The target was the immunity protein CdiI from Burkholderia pseudomallei.

Target sequence (residues unprefixed): MNIDLQRRYDSSDDFFSLGGSVVMKLSADAAIAVCERAGQHGLVVARIEGGIWHFPGFEARLDCIWDGIDPPVDVGVAEQNNLAAAEFVRSESQEHDVFVVTAPEITGW

Starting antibody Fv (chains prefixed H: and L:, each numbered sequentially): VH: QVQLVQSGAEVKKPGASVKVSCKAFGYTFTKDSIHWVRQAPGQGLEWVGWIIPLVGVANYAQKFQGRVTMTRDTSISTAYMELSRLRSDDTAVYYCARLDHKKRALAIWGQGTMVTVSS VL: DIQMTQSPSSVSASVGDRVTIACRASESIDMFLNWYQQRPGKAPQLLIYAASRLQSGVPSRFSGSGSGTDFTLTINSLQPEDFATYYCQQYEWKRSTFGGGTKLEIK

The predicted pose of the binder on its target:
């Protein structure tokens, strides 16, 4: 099943099962869950890009970008980094309702 | 008033290390990353890296990988940059700057710390 | 890393002149381009972010334009306080880089 580029997903499970990194548009709650669960899937959150959802599209906002650490990294470092990513989405969720998460494997791009 | 205040000038011999501090005032220290930028005498700005104060993870320019360590102490709202195995071409003013994530730009800069490396 | 090439390296101009400074990225950086002013002996100050957005308190005689790889900073009606060095900075991804700088000297 391919990712629907015109859909905002509400489930972090879809992110992990469909390989949502870079391309999947997520609700704030789904993006927070992705960040919090990424470590147990061997992923590190490298970047978050947020914006405003205008079905069927996404208005990317330059005022909602977060950079994390690059792989390769240890699991412990990745989990700390991913917690900071989740906190960023929480703090931005008042103003932004869609997020794209870039989450490579901890072993490398 | 938002400001960053840095530690005083340092004179070091080649092979030594230097640790520069950057204390934040007037905002929530953990919210935005702190960047470090240096400027050799008569030269341009050179980006060194950033730290995420909330969790202490850092990312460094390739040139400094293995020689620079960025840390922080959130209880005193202070970031640190340590540069080891100093050489004469590390002589520079070292700035800390706060990233404004709403602008993706370095909006607030410290006053700079002169580090002189001489034999 | 993305290289930033600034031109000219220096320019001499008179009060009231229009000055244009160019910055070129080695690959596309979209609109993730900032401009800084640095007066002698002082820390840099943010002038423009997101290629064209003025920082709070920056006079309207400053403007920025461009996207992708080619960017310009323009100063209309140069003032004595504009004597400084100007730097562009890309921050499209995790690692930032600065241009080499342009020194603006008043005749």
């Amino acid at each position: 099943m391919n990712i629907d580029l015109q859909r905002r997903y509400d489930s972090s499970d879809d992110f992990f099962s469909l390989g949502g990194s870079v391309v999947m548009k997520l609700s704030a709650d789904a993006a927070i869950a992705v960040c919090e669960r990424a470590g147990q899937h061997g992923l590190v959150v490298a970047r978050i890009e947020g914006g405003i959802w205008h079905f069927p599209g996404f208005e990317a906002r330059l005022d909602c970008i977060w950079d994390g650490i690059d792989p390769p990294v240890d699991v412990g470092v990745a989990e700390q980094n991913n917690l900071a990513a989740a906190e960023f989405v929480r703090s931005e969720s008042q103003e932004h309702d869609v997020f794209v998460v870039t989450a490579p494997e901890i072993t490398g791009w | 008033q938002v400001q960053l205040v840095q530690s005083g000038a340092e004179v070091k011999k080649p092979g030594a290390s230097v640790k520069v501090s950057c204390k934040a005032f007037g905002y929530t220290f953990t919210k935005d990353s702190i960047h470090w930028v240096r400027q050799a005498p008569g030269q341009g700005l050179e980006w060194v890296g950033w730290i995420i104060p909330l969790v202490g993870v850092a990312n460094y320019a390739q040139k400094f990988q293995g020689r620079v360590t960025m840390t922080r102490d959130t209880s005193i709202s202070t970031a640190y940059m340590e540069l080891s195995r100093l050489r004469s071409d590390d002589t520079a003013v070292y700035y800390c700057a706060r990233l404004d994530h709403k602008k993706r730009a370095l909006a607030i800069w410290g006053q700079g710390t002169m580090v002189t490396v001489s034999s | 890393d993305i290289q930033m090439t600034q031109s000219p390296s220096s320019v001499s101009a008179s009060v009231g002149d229009r000055v244009t400074i160019a910055c070129r990225a080695s690959e596309s950086i979209d609109m993730f381009l900032n401009w800084y002013q640095q007066r002698p002996g002082k820390a840099p100050q943010l002038l423009i972010y997101a290629a064209s957005r003025l920082q709070s308190g920056v006079p309207s005689r400053f403007s920025g334009s461009g996207s992708g790889t080619d960017f310009t900073l323009t100063i209309n009606s140069l003032q004595p306080e504009d004597f400084a060095t100007y730097y562009c900075q890309q921050y499209e991804w995790k690692r930032s880089t600065f241009g080499g700088g342009t020194k603006l000297e008043i005749k």

All structures and effects on binding were computed predictions, presumably reasonable but not measured.

The first mutant was H:H101K + L:E92F. H:His101 had rested on Phe88 and hydrogen-bonded to Glu92, while L:Glu92 had made a backbone hydrogen bond with Arg47. The predicted effect on binding was slightly positive, and this became the parent sequence. L:Phe92 kept the backbone bond, and H:Lys101 only grazed Leu62, Asp63 and Glu92. Lysine may have suited these acidic surroundings, although neither change was isolated.

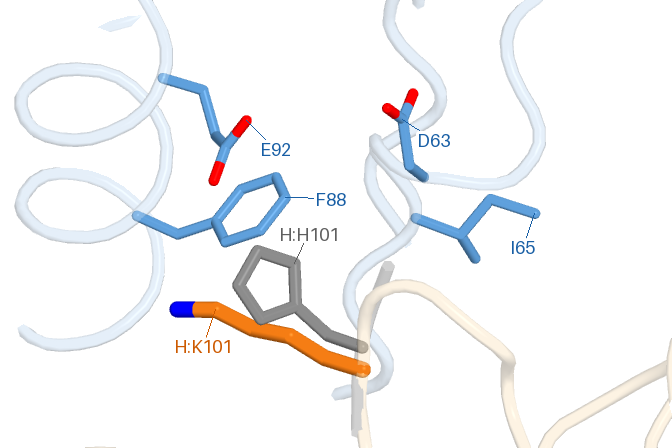
H:H101K, with the old side chain gray, the new one orange, and target Asp63, Ile65, Phe88 and Glu92 blue. Throughout, dashed lines are the polar contacts of just the one model drawn; a bond that most other predictions lack is treated as absent in the text.

Before H:I52W + H:V55N + H:K102S + L:M31D, H:Ile52 had touched Trp66, H:Val55 Gln80 and Ala84, and L:Met31 Leu62. H:Lys102 had contacted Asp63 and formed salt bridges with Glu92 and Glu95. The prediction was greatly reduced binding, and the mutant was dropped. No reliable pose emerged. Serine could not have kept the salt bridges, one of several possible causes.

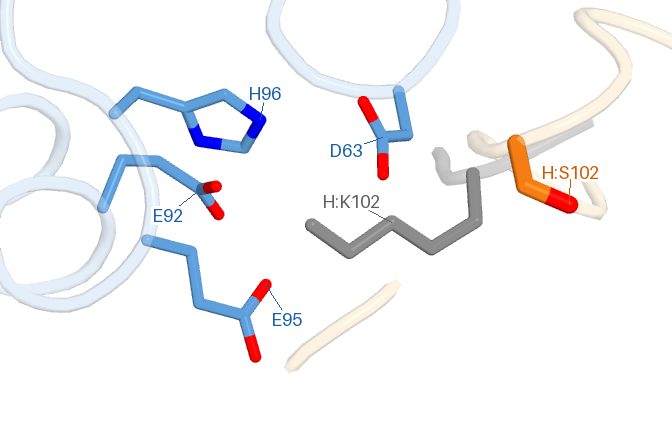
H:K102S with target Asp63, Glu92, Glu95 and His96.

L:D30E + L:S96Y replaced two residues without stable target contacts. So changed, the antibody was expected to bind about as strongly, and the parent sequence stood. Neither new residue engaged the target. Elsewhere, H:Lys31 gained a salt bridge with Glu87, while L:Tyr91 lost its hydrogen bond to Asp67.

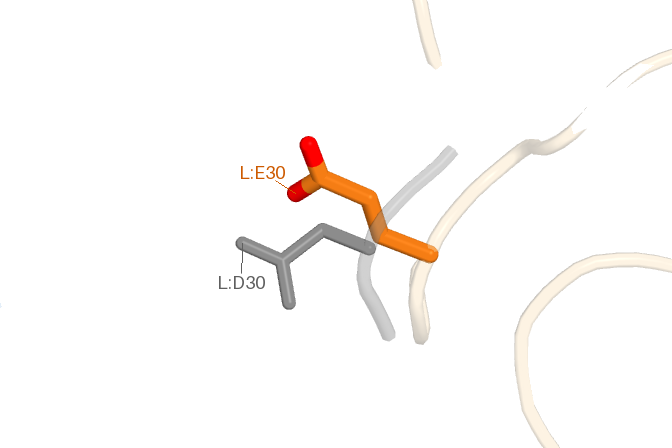
L:D30E, with no target residue near enough to draw.

L:K94H replaced a lysine that had lain against Trp109 and paired with Asp70. The modelled effect on binding was slightly positive, and the change was kept. L:His94 touched Ala46 and hydrogen-bonded to Asp70 and the Gly68 backbone, suggesting that hydrogen bonds could substitute for the salt bridge.

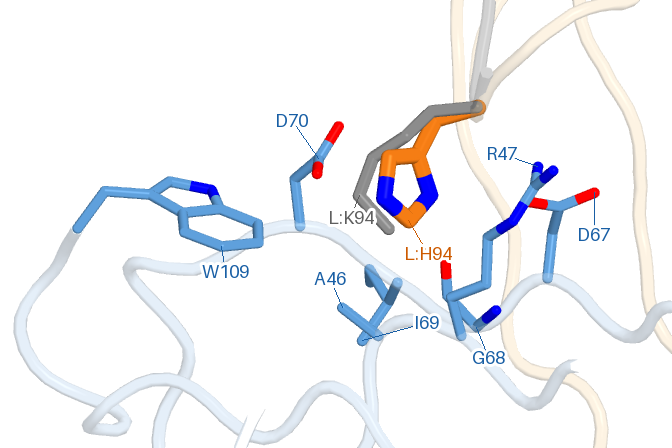
L:K94H with target Ala46, Gly68, Asp70 and Trp109.

H:W50L replaced a tryptophan that had covered Asp67 and Gly68. The prediction was much weaker binding, and the change was discarded. Leucine made no lasting contact, and H:Ile52 and H:Leu54 lost their packing on Trp66, Ala84 and Glu87. The broad indole ring probably helped seat CDR-H2 against the backbone exposed at Gly68.

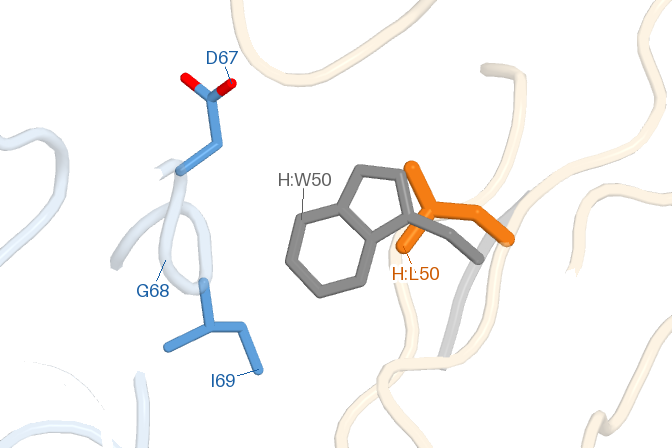
H:W50L with target Asp67, Gly68 and Ile69.

L:S96Y, now alone, replaced a serine with no regular target partner. With this change, the antibody was predicted to bind more strongly, giving a new parent sequence. L:Tyr96 hydrogen-bonded to Asp67 in place of L:Tyr91, while H:Trp50 gained contact with Ile69 and H:Val57 with Val77. Tyrosine's longer reach probably helped, though context mattered, since it had formed no such bond alongside L:Glu30 and L:Lys94.

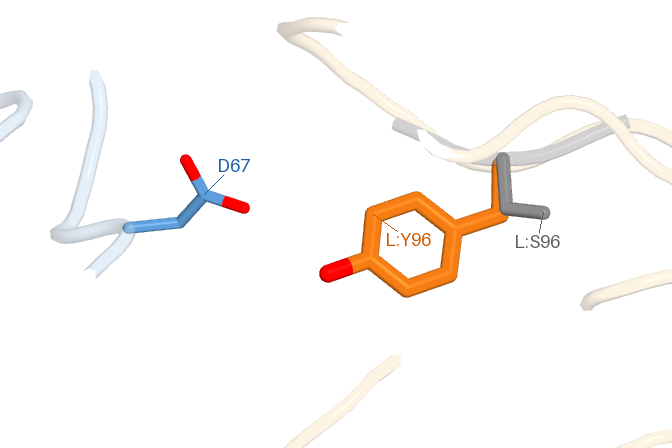
L:S96Y with target Asp67.

L:Y91M + L:H94K altered residues that by then only brushed Asp67 and Asp70, respectively. The computed effect on binding was neutral, and neither change was kept. L:Met91 made no stable contact, whereas L:Lys94 formed a salt bridge with Asp70 and hydrogen bonds to the Ala46 and Gly68 backbones. Losses elsewhere, including the bridge from H:Lys102 to Glu92, may have offset these gains.

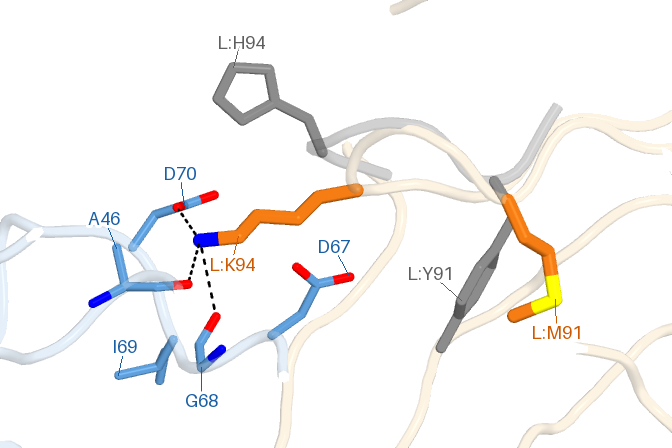
L:Y91M + L:H94K with target Ala46, Asp67, Gly68 and Asp70.

Before H:N59K + H:R104Y, H:Asn59 had skimmed Ile69 and Asp70. H:Arg104 had lain on Ile65 and paired with Asp67, close to the like-charged Arg47. Binding was predicted to fall sharply, and the mutant was set aside. The antibody could not be placed with confidence. Losing the charge opposite Asp67 was a plausible cause, but H:N59K may also have contributed.

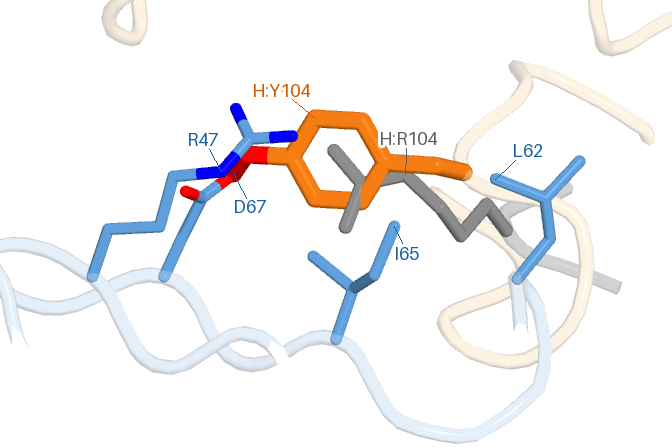
H:R104Y with target Arg47, Leu62, Ile65 and Asp67.

L:H94K alone replaced the histidine that had lightly touched Asp70. This antibody was expected to bind far less strongly and was not retained. Lysine again engaged Ala46, Gly68 and Asp70, and L:Tyr91 regained its bond to Asp67, but H:Trp50 came away from Gly68 and Ile69, and H:Val57 from Val77. Since the same change had been neutral with L:Y91M, lysine here seemed to fit less well alongside L:Tyr91 than L:Met91.

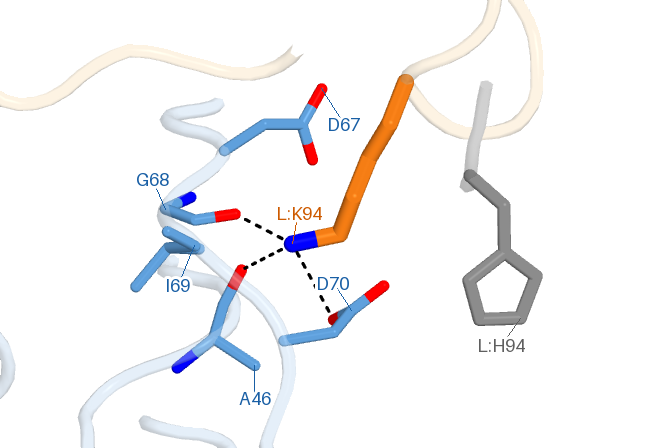
L:H94K with target Ala46, Asp67, Gly68, Ile69 and Asp70.

Next came H:K101Q + H:K103L + L:R53K + L:F92Q. H:Lys101 had made glancing contacts around Asp63 and Glu92, H:Lys103 had no steady partner, L:Arg53 had grazed Leu62, and L:Phe92 had made the backbone bond with Arg47. The predicted effect on binding was neutral, leaving the parent sequence in place. H:Gln101 reached Trp66 and the Ile65 backbone, perhaps compensating as H:Lys102 lost its bridge to Glu92. L:Gln92 preserved the backbone bond, and the other two new residues stayed unengaged.

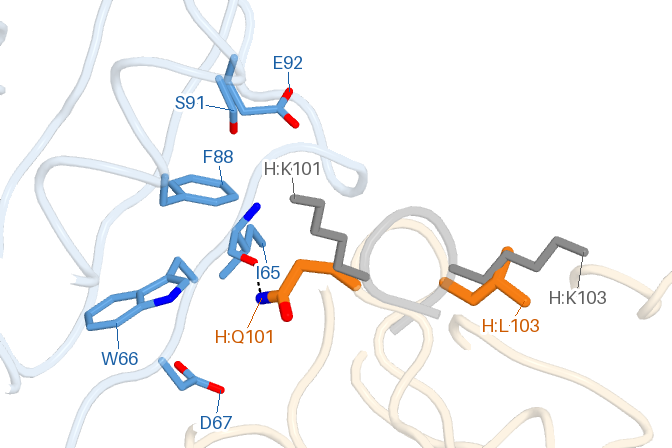
H:K101Q + H:K103L with target Ile65, Trp66, Phe88 and Glu92.

Before H:I52S + H:V57R + H:R104N + L:M31R, H:Ile52 had sat loosely near Trp66, and H:Val57 had nestled among Ile69, Val77, Gln80 and Asn81. H:Arg104 had engaged Ile65 and Asp67, while L:Met31 lacked a stable contact. The prediction was greatly reduced binding, and the changes were dropped. The pose was too uncertain to interpret, although crowding at H:57 and loss of the Asp67 salt bridge were both possible causes.

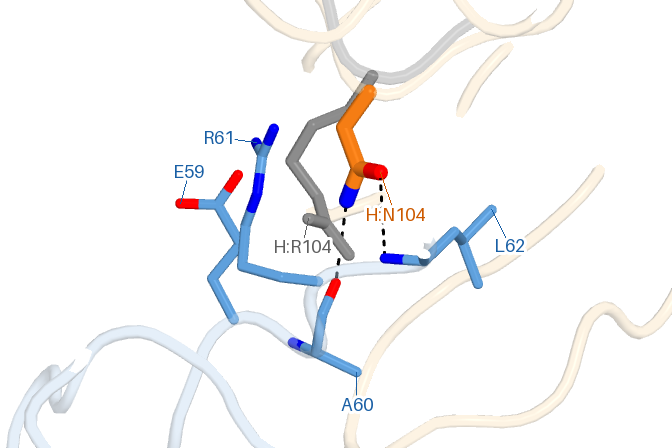
H:R104N, with the old binder overlaid on the new pose, near target Glu59, Ala60, Arg61 and Leu62.

In H:S33V + L:M31L + L:Y91M + L:H94K, the first two positions had lacked steady contacts, and the others had brushed Asp67 and Asp70. With these changes, the antibody was predicted to bind more strongly, and it became the parent sequence. L:Leu31 packed against Leu62, and L:Lys94 restored its bonds to Ala46, Gly68 and Asp70. H:Val33 and L:Met91 stayed off the target. Because L:Y91M + L:H94K had been neutral, the gain presumably required the hydrophobic contact from L:Leu31, an indirect effect of H:Val33, or both.

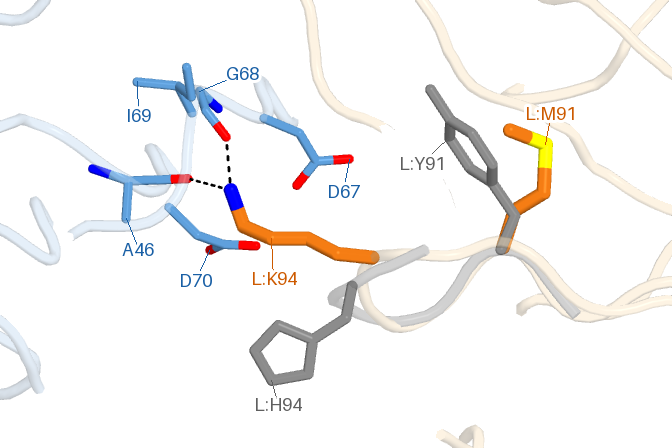
L:Y91M + L:H94K with target Ala46, Gly68, Ile69 and Asp70.

Before H:W50T + H:I52A + H:K101Y + L:Y96K, H:Trp50 had spanned Asp67 to Ile69, H:Ile52 had touched Trp66, H:Lys101 had paired with Glu92, and L:Tyr96 had bonded to Asp67. The modelled effect on binding was strongly negative, and the mutant was discarded. H:Tyr101 engaged Asp63, Phe88 and Glu92, and L:Lys96 formed a salt bridge with Asp67, albeit near the positive Arg47. However, both shortened residues lost contact, and H:Leu54 and H:Val55 loosened. As with H:W50L, lost CDR-H2 packing probably outweighed the new bonds.

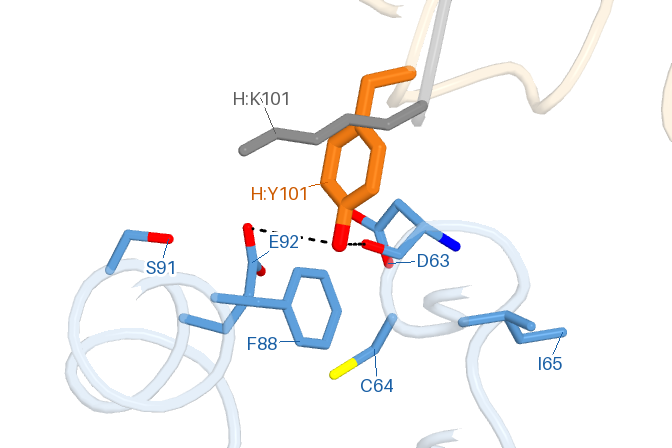
H:K101Y with target Asp63, Phe88, Ser91 and Glu92.

H:L99K replaced a leucine with no persistent target contact. The prediction was essentially unchanged binding, and the parent sequence remained. H:Lys99 formed a salt bridge with Asp67, but hydrogen bonds from H:Asn59 to Asp70 and from L:Lys94 to Ala46 and Gly68 disappeared, possibly cancelling the benefit.

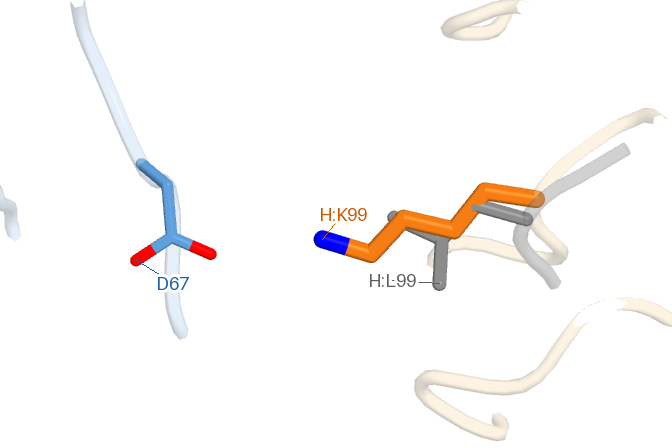
H:L99K with target Asp67.

H:V57S replaced a valine that had packed against Ile69, Gln80 and Asn81. The resulting antibody was expected to bind much less strongly and was dropped. Serine retained only Ile69, while H:Leu54 parted from Glu87 and L:Trp93 from Trp109. Valine's branched, nonpolar side chain probably filled the space between the target's loop and helix better.

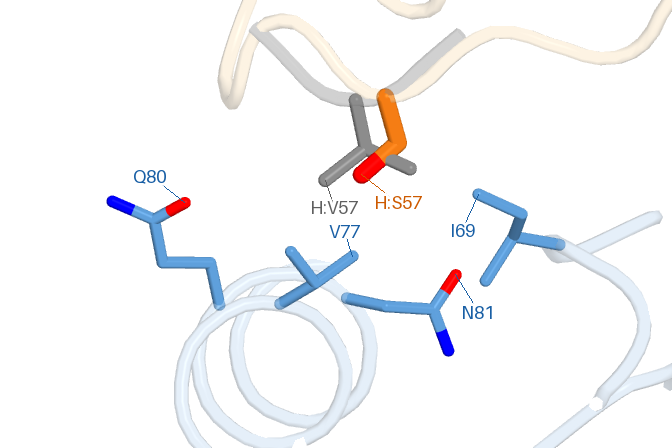
H:V57S with target Ile69, Val77, Gln80 and Asn81.

L:M91Y returned tyrosine to a position where methionine had made no steady contact. The predicted effect on binding was negative, so methionine stayed. Tyrosine made no stable contact either, leaving no direct explanation. H:Val57 lost Gln80, H:Asn59 lost Asp70 and L:Trp93 lost Trp109, which suggested an indirect shift in seating, consistent with the earlier preference for L:Met91 alongside L:Lys94.

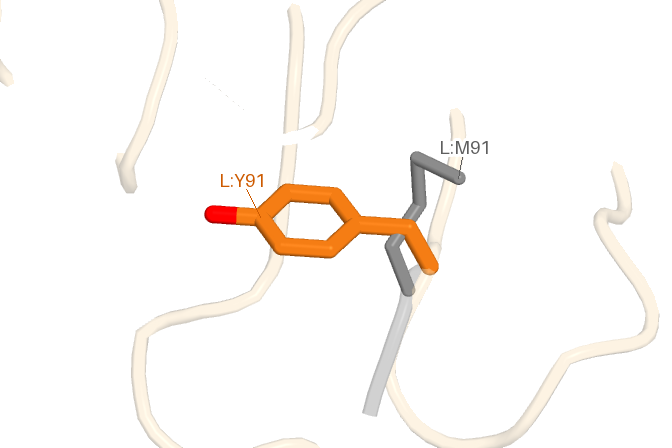
L:M91Y, with no target residue near enough to draw.

H:I52N replaced the isoleucine that had rested on Trp66. The prediction was little difference in binding, and the change was not adopted. Asparagine only skimmed Trp66 and Ala84, implying that close hydrophobic packing at this position contributed little.

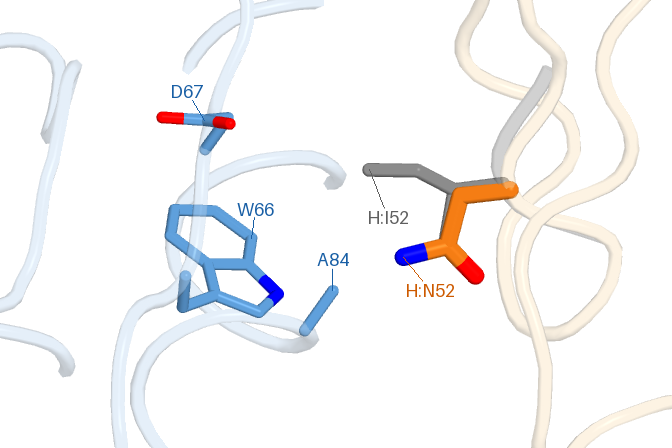
H:I52N with target Trp66, Asp67 and Ala84.

H:V57R + L:K94F replaced the valine among Ile69, Gln80 and Asn81 and the lysine bonded to Ala46, Gly68 and Asp70. So changed, the antibody was predicted to bind far less strongly, and the parent sequence stood. No dependable pose was found. Arginine may have been too bulky, and phenylalanine could not have supplied lysine's polar bonds, but the two effects were not separated.

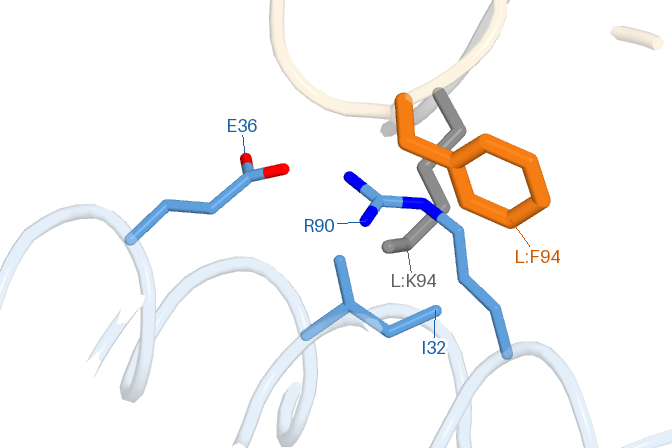
L:K94F, with the old binder overlaid on the new pose, near target Ile32, Glu36 and Arg90.

The best design carried H:S33V + H:H101K + L:M31L + L:Y91M + L:E92F + L:S96Y. It had a confidently modelled interface and was predicted to bind far better than the starting antibody.

Final sequence: VH: QVQLVQSGAEVKKPGASVKVSCKAFGYTFTKDVIHWVRQAPGQGLEWVGWIIPLVGVANYAQKFQGRVTMTRDTSISTAYMELSRLRSDDTAVYYCARLDKKKRALAIWGQGTMVTVSS VL: DIQMTQSPSSVSASVGDRVTIACRASESIDLFLNWYQQRPGKAPQLLIYAASRLQSGVPSRFSGSGSGTDFTLTINSLQPEDFATYYCQQMFWKRYTFGGGTKLEIK

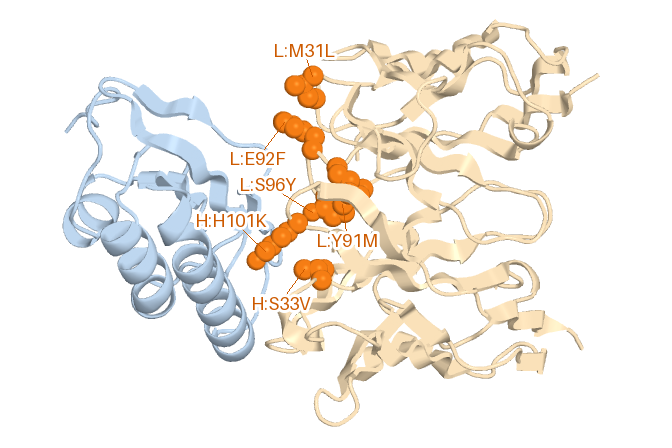
The final complex, with the target pale blue, the binder pale orange, and side chains differing from the start as orange spheres.

Overall, the predictions favored nonpolar packing from CDR-H2 combined with positive charges and hydrogen-bond donors facing the target's acidic residues. The clearest packing needs were a broad aromatic at H:50, over Asp67 to Ile69, and a compact hydrophobic residue at H:57. H:Leu54 and H:Val55 extended this packing along the helix, L:Leu31 and L:Phe32 covered Leu62, and L:Trp93 lay on Arg47 and Trp109.

The favored polar arrangement placed L:Tyr96 and H:Arg104 at Asp67, and H:Lys102 at Glu92 and Glu95, although neither basic residue was changed alone. Facing Asp70, L:94 suited histidine, or lysine accompanied by L:Met91. H:52 tolerated asparagine, and H:101 and L:92 also appeared permissive. The predictions argued against shrinking H:50 or H:57 and, less certainly, against arginine at H:57, phenylalanine at L:94, or removing the charge at H:102 or H:104. Extra salt bridges brought no predicted gain when they came at the expense of existing contacts.